Biochemist: The target is a DUF4154 domain-containing protein from Azospirillaceae: MKMTMGIALAAMVGLTGSPALADMTAKDVQVIAKTLGFTVPPLTGAVKVAVVFDPASPASQKDADDLKGILGSGLAVGAATLSPVLVPIAQLDAGLNGTGLVLVTSGLSAQQERVFAAAKAKKLISVSPDAACVRSGHCVMGIKSEPKVEIVINKSAADASSVSFAPAFRMMISEI

The starting minibinder has 65 residues: NSDEEERRRNERKVEILLRRFIKEDVKSLSKEEVERFLDLLSDLFEVDEERVKEIYERLKKEAKQ

Predicted structure:
Amino acid sequence: MKMTMGIALAAMVGLTGSPALADMTAKDVQVIAKTLGFTVPPLTGAVKVAVVFDPASPASQKDADDLKGILGSGLAVGAATLSPVLVPIAQLDAGLNGTGLVLVTSGLSAQQERVFAAAKAKKLISVSPDAACVRSGHCVMGIKSEPKVEIVINKSAADASSVSFAPAFRMMISEI
Amino acid sequence: NSDEEERRRNERKVEILLRRFIKEDVKSLSKEEVERFLDLLSDLFEVDEERVKEIYERLKKEAKQ
Repeated sequence: MKMTMGIALAAMVGLTGSPALADMTAKDVQVIAKTLGFTVPPLTGAVKVAVVFDPASPASQKDADDLKGILGSGLAVGAATLSPVLVPIAQLDAGLNGTGLVLVTSGLSAQQERVFAAAKAKKLISVSPDAACVRSGHCVMGIKSEPKVEIVINKSAADASSVSFAPAFRMMISEI
Repeated sequence: NSDEEERRRNERKVEILLRRFIKEDVKSLSKEEVERFLDLLSDLFEVDEERVKEIYERLKKEAKQ
């Protein structure tokens, strides 16, 4: 039995790194912006968007820079114009003042609860593409636009943050 | 033709939601709020916004009660 079976099956499945959480995309931001028309009351006019990040995390810093670029000098969607405010994690309490929405960047998984506590104390919607954030109740809204748009609301997190949504919106989304 | 079947399935989902929307919510909403609802529904179900509007207008006409 001297067979050299050189044919290795390329049954290699590249499923490693599948939990790599993609940064929030331009499409994610557009969908989030559209949902603000469905809060009670709706967010309208000039809305400052707190982009919370950890400068000690290169991934978090890059995500924040990308979101600043996506929002630009103001992104007009529906009745709102969204303008970014970069908020380093060390400056949460002051940095959230005057903002209407919190985007939780990648690289903050260990600090999501701290960000949530600050956001809910100011009655702000906290949003992340990280499904674990919304499932653990540390984000009000989880959103993914790829491959399909999915919006998940954590009801307890929304209630704790004093955030309510119009009934029409609740028909379109998953509530956990 | 599986692409056409998926499109029809998505449109049926849109139609179901729009029937509920018309029955329960639309009377309390402005035209702009309805437009935003249709736009978001288009994104969620990957149905062209014009097609969503066509379905909505047809169902509105059917809701005679």

Where do they meet?

Structural biologist: Binder helix 1 lies against the target's Ala168 and Met171. Helix 2 covers a hydrophobic patch including target Phe38, Phe169 and Met172, and its Asp39 and Asp43 form salt bridges with target Lys34. All structures and outcomes here are computed, not measured.

Biochemist: Is the first candidate, D25W+R36W+E46Y, favourable for binding?

Structural biologist: Unfavourable, by prediction. Where the old side chains only grazed the target, Trp25 packs against its Pro167 and Ala168, Trp36 against Gly37 and Phe38, and Tyr46 against Lys148 and Val149. These added contacts don't explain the decline. The start remains the baseline.

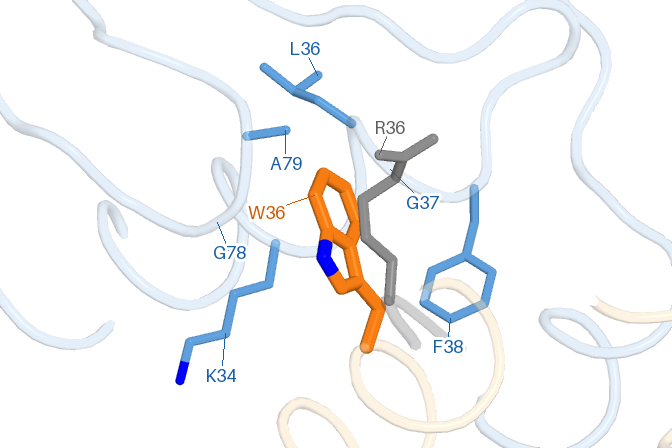
R36W near target Gly37 and Phe38, with the old side chain gray, the new one orange and target residues blue. Here and below, any dashes link polar atoms that lie close in one sampled model; only those that persist from model to model count as bonds in the text.

Biochemist: Does L17V+R36Y+L44F improve affinity?

Structural biologist: No, predicted affinity drops. Val17 trades target Met171 for Met172, Tyr36 hydrogen-bonds to the target's Gly78 backbone, and Phe44 keeps leucine's partners. The pose shifts and binder Leu40 loses target Phe38, so the reshaped surface may fit less well.

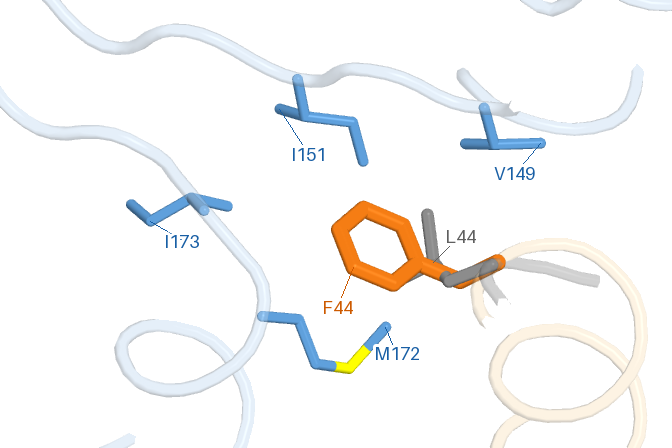
L44F with target Val149, Ile151 and Met172.

Biochemist: How do you estimate L17D+L44N+E46R affects binding?

Structural biologist: It likely impairs it severely, and no reliable pose emerges. The two leucines covered target Met171, Val149, Ile151 and Met172, where short polar replacements would be costly to bury. Arg46 also puts positive charge near target Lys148. Any of these could contribute.

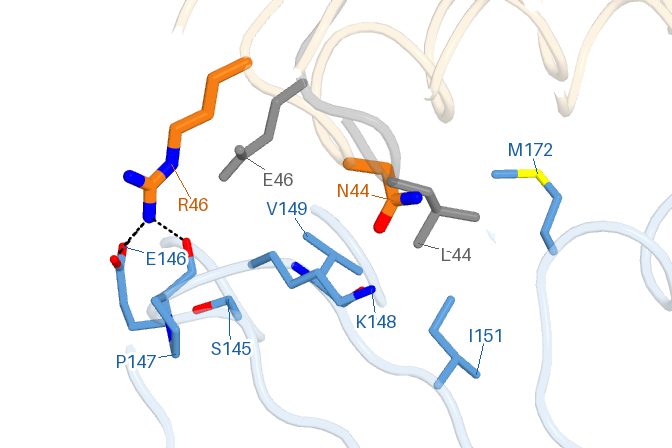
L44N+E46R with target Lys148, Val149, Ile151 and Met172.

Biochemist: Is E5I+K13R+V34I an upgrade?

Structural biologist: Yes, a predicted upgrade, and the new baseline. None of the old residues touched the target steadily, nor do Ile5 and Ile34, while Arg13 sits near the like-charged target Lys148. Binder Asp43 gains packing against target Val31, but the contacts offer no clear cause.

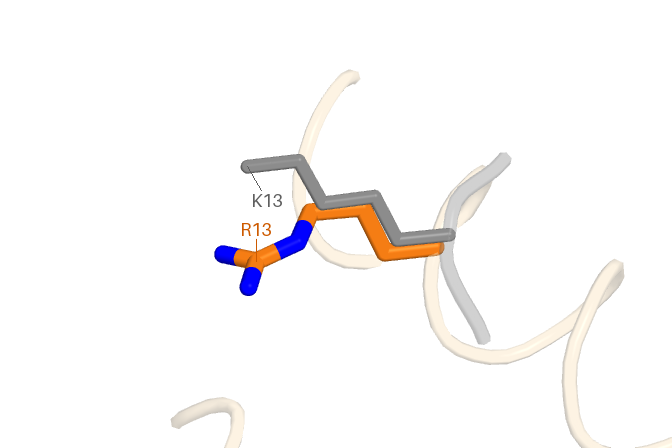
K13R, with no target residue near enough to draw.

Biochemist: Is R20L+L40T+L41M likely to strengthen binding?

Structural biologist: No, it probably weakens it greatly, leaving no trustworthy pose. Arg20 only brushed target Met171, but Leu40 packed against Phe38, Phe169 and Met172, and Leu41 against Met172. I suspect the small, polar threonine underfills that patch, though its effect isn't isolated.

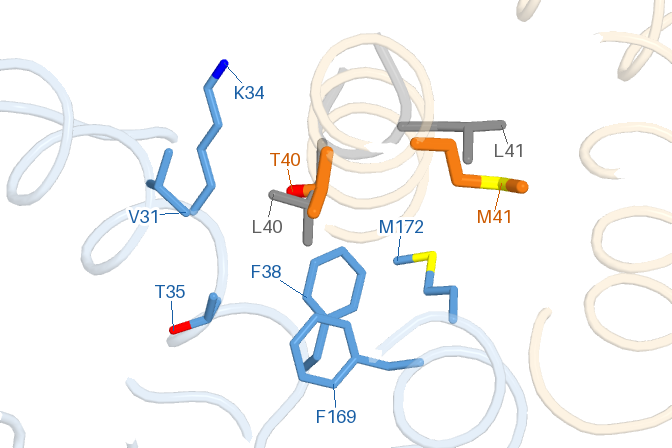
L40T+L41M with target Phe38, Phe169 and Met172.

Biochemist: Does D25L compromise recognition of the target?

Structural biologist: No, predicted recognition improves greatly, and this becomes the baseline. Asp25 packed only against target Ala168, whereas leucine covers Pro167, Ala168 and Met171. That nonpolar surface presumably prefers a hydrocarbon to a carboxylate, which must shed water to lie there.

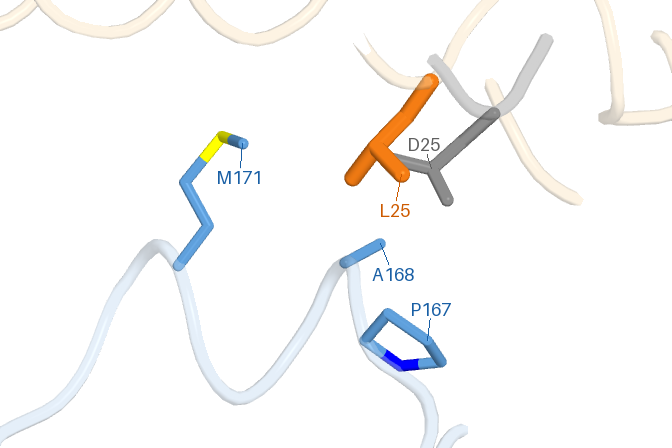
D25L with target Pro167, Ala168 and Met171.

Biochemist: Is R13Q+F21I+R36N favourable?

Structural biologist: It's predicted to be unfavourable. Gln13 removes the like charge near target Lys148, and Ile21 meets Met171 more closely than phenylalanine did. But Asn36 gives up arginine's packing on target Gly37 and Phe38, and binder Leu17 and Leu25 both lose Met171, which may outweigh those gains.

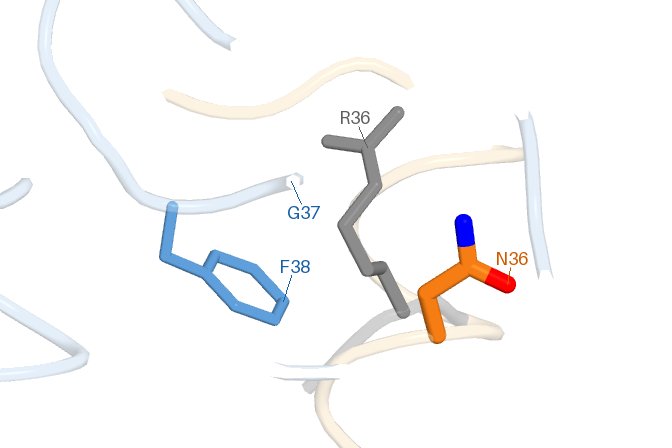
R36N with target Gly37 and Phe38.

Biochemist: Does affinity improve with L17I?

Structural biologist: No, modelled affinity is steady, so the baseline stays. Leucine lay against target Met171 and Met172, while isoleucine only skims Met171. Binder Phe21 and Glu24 pick up packing on target Ala168 and Met171 respectively, perhaps compensating.

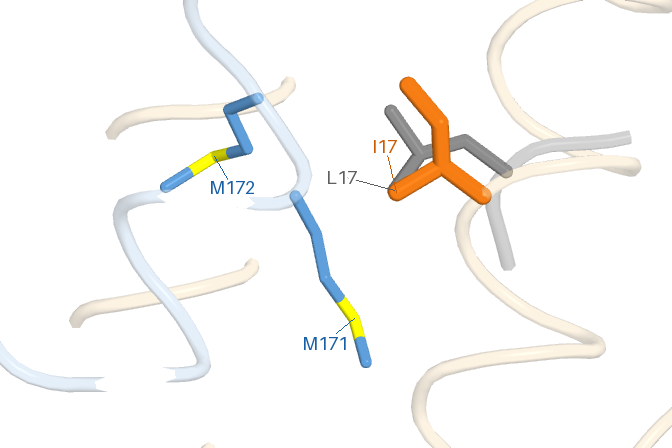
L17I with target Met171 and Met172.

Biochemist: What is your estimate for R20K+L25A+K64E?

Structural biologist: It likely impairs binding. Lys20 loosens arginine's contact with target Met171, and Ala25 keeps little of leucine's hold on Pro167, Ala168 and Met171. Position 64 has no steady contact either way. Lost nonpolar coverage is the plausible cause.

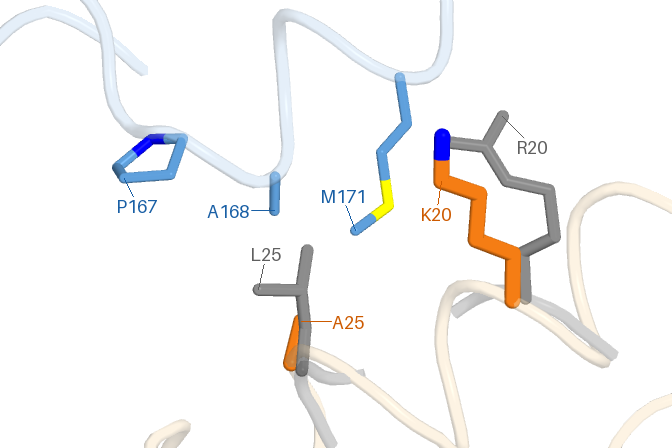
L25A+R20K with target Pro167, Ala168 and Met171.

Biochemist: Would L17F be an upgrade?

Structural biologist: No, a predicted downgrade. The ring keeps target Met171 but loses Met172. Despite new contacts elsewhere, binder Arg20 leaves Met171, and Leu25 leaves Pro167 and Ala168. The extra bulk may unseat its neighbours on helix 1.

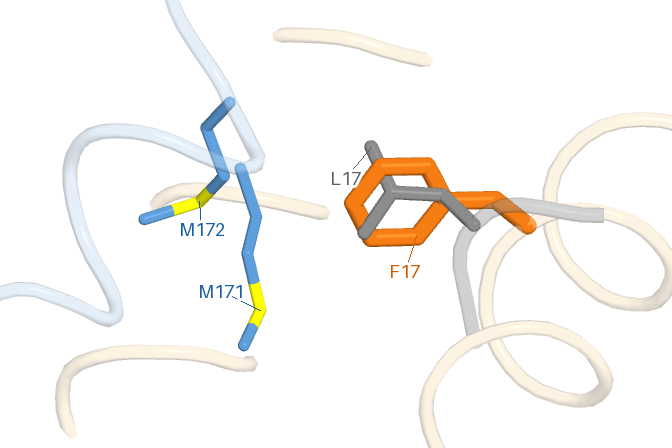
L17F with target Met171 and Met172.

Biochemist: Is R13K+F37W+D39E likely to tighten binding?

Structural biologist: No, it probably weakens it. Lys13 lacks arginine's close approach to target Lys148. Trp37 retains phenylalanine's packing on target Phe38, Ala168 and Met172, adding a hydrogen bond to Ala168's backbone. But Glu39 loses the salt bridge to target Lys34, suggesting that aspartate's shorter reach suits it better.

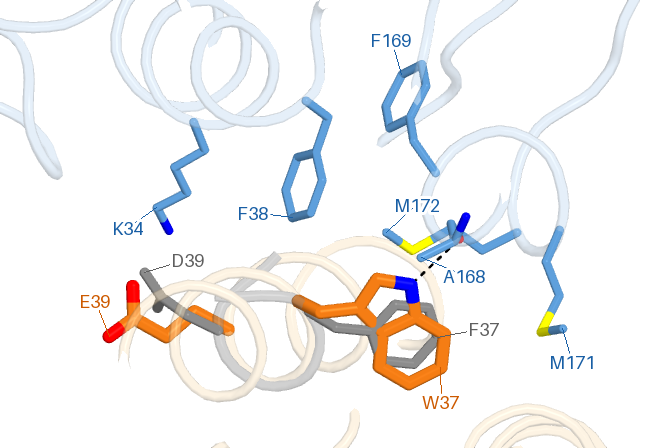
F37W+D39E with target Lys34, Phe38, Ala168 and Met172.

Biochemist: Does E24Q+R36Y+L40F compromise recognition?

Structural biologist: Yes, in the prediction. Gln24 grazes target Met171 as glutamate did. Tyr36 adds packing and a backbone hydrogen bond at target Lys34, and Phe40 extends beyond leucine's partners to Val31, Lys34, Thr35 and Ile151. Binder Asp39 loses its packing on Lys34, so the rings may crowd that area.

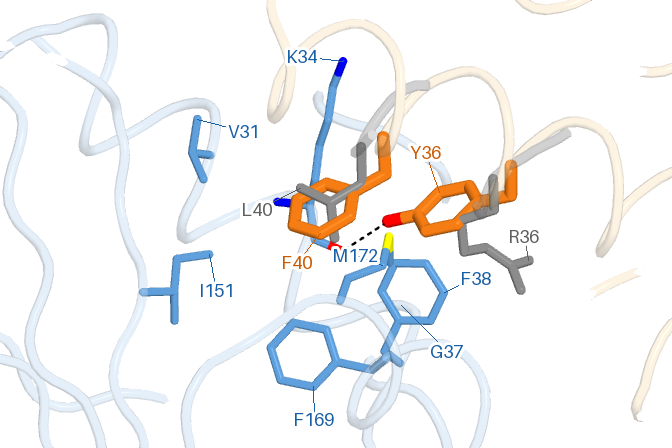
L40F+R36Y with target Val31, Lys34, Phe38 and Phe169.

Biochemist: Is D39N+L44K+E46D favourable or unfavourable?

Structural biologist: Neither; it's predicted to be neutral, and the baseline stays. Asn39 touches target Lys34 without the salt bridge. Lys44 loses target Val149 and Ile151, but still packs against Met172 and hydrogen-bonds to its backbone, perhaps compensating. Asp46 drops glutamate's faint contacts with target Lys27 and Lys148.

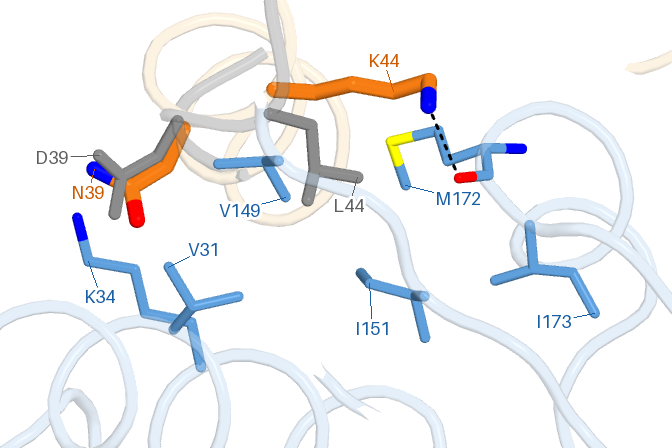
L44K+D39N with target Lys34, Val149, Ile151 and Met172.

Biochemist: Does E46A raise affinity?

Structural biologist: No, predicted affinity falls sharply. This loop glutamate only brushed target Lys27 and Lys148, and alanine has no steady contact. Contacts shift elsewhere too, with binder Leu17 and Arg20 losing target Met171. The negative charge may help orient the binder through longer-range attraction to those lysines.

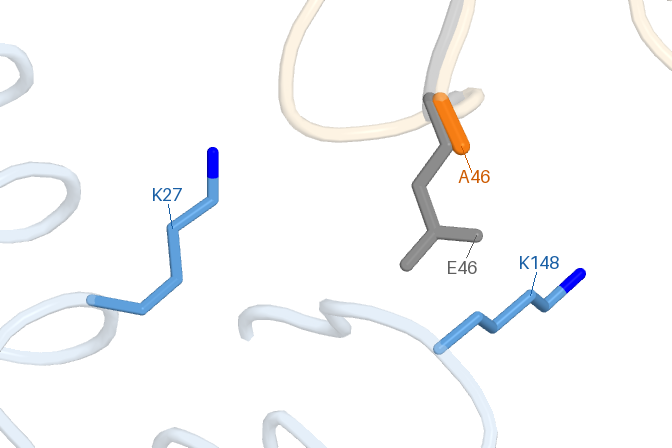
E46A with target Lys27 and Lys148.

Biochemist: How do you expect V14A+E46D+K64E to affect binding?

Structural biologist: It likely improves it, making this the baseline. Positions 14 and 64 have no steady target contact before or after, and Asp46 loses glutamate's faint ones while keeping the charge. Contacts don't explain the gain, and no single swap can take the credit.

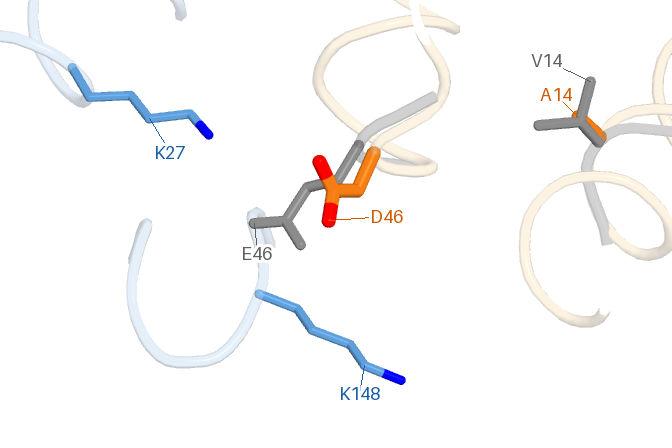
E46D+V14A with target Lys27 and Lys148.

Biochemist: Is L41F an upgrade?

Structural biologist: No, more of a predicted sidegrade, so leucine stays. Both side chains pack against target Met172, and the larger ring finds no additional partner.

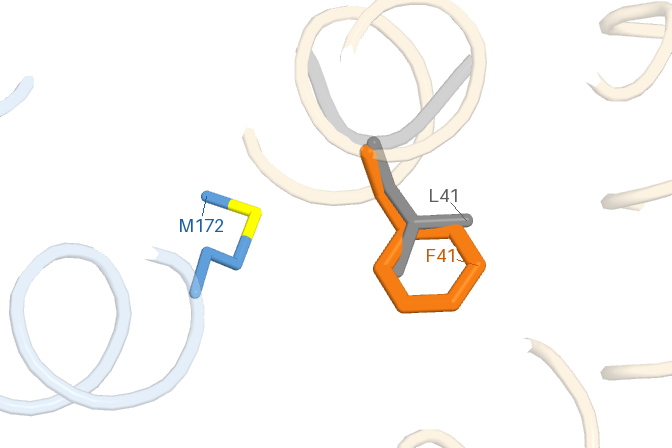
L41F with target Met172.

Biochemist: Which design is best overall?

Structural biologist: The one carrying E5I+K13R+V14A+D25L+V34I+E46D+K64E, predicted to be far better than the start, with a confidently modelled interface: NSDEIERRRNERRAEILLRRFIKELVKSLSKEEIERFLDLLSDLFDVDEERVKEIYERLKKEAEQ

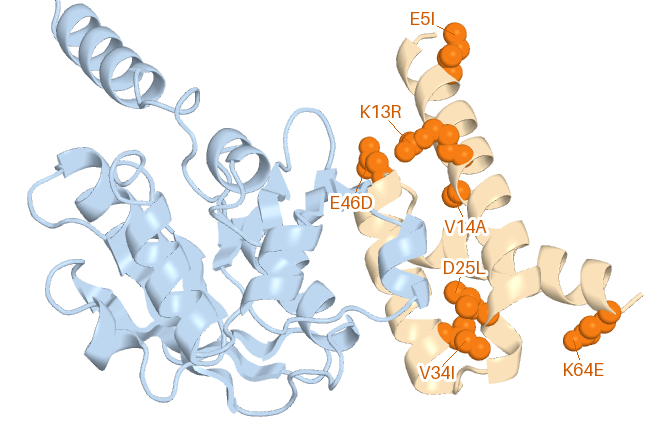
The final complex, with the target pale blue, the binder pale orange and side chains that differ from the start as orange spheres.

Biochemist: What does this target want from a binder?

Structural biologist: The predictions favour well-fitted hydrophobic coverage with acidic residues at the edges. On binder helix 1, Leu25 over target Pro167, Ala168 and Met171 is the clearest gain. Position 17 suits leucine or isoleucine rather than phenylalanine, and Arg20, Phe21 and Glu24 help cover Met171.

On helix 2, binder Phe37, Leu40, Leu41 and Leu44 surround target Met172, with Arg36 against target Gly37 and Phe38. Position 41 also accepts phenylalanine, and 44 tolerates lysine in one combination. Binder Asp39 and Asp43 pair with target Lys34, though the bridge from 39 may be dispensable. Position 46 favours an acid despite having little direct contact.

The predictions argue against removing that acid and, less certainly because those swaps come in groups, against short polar residues at 17, 40 and 44, alanine at 25, or large rings added just to make more contacts.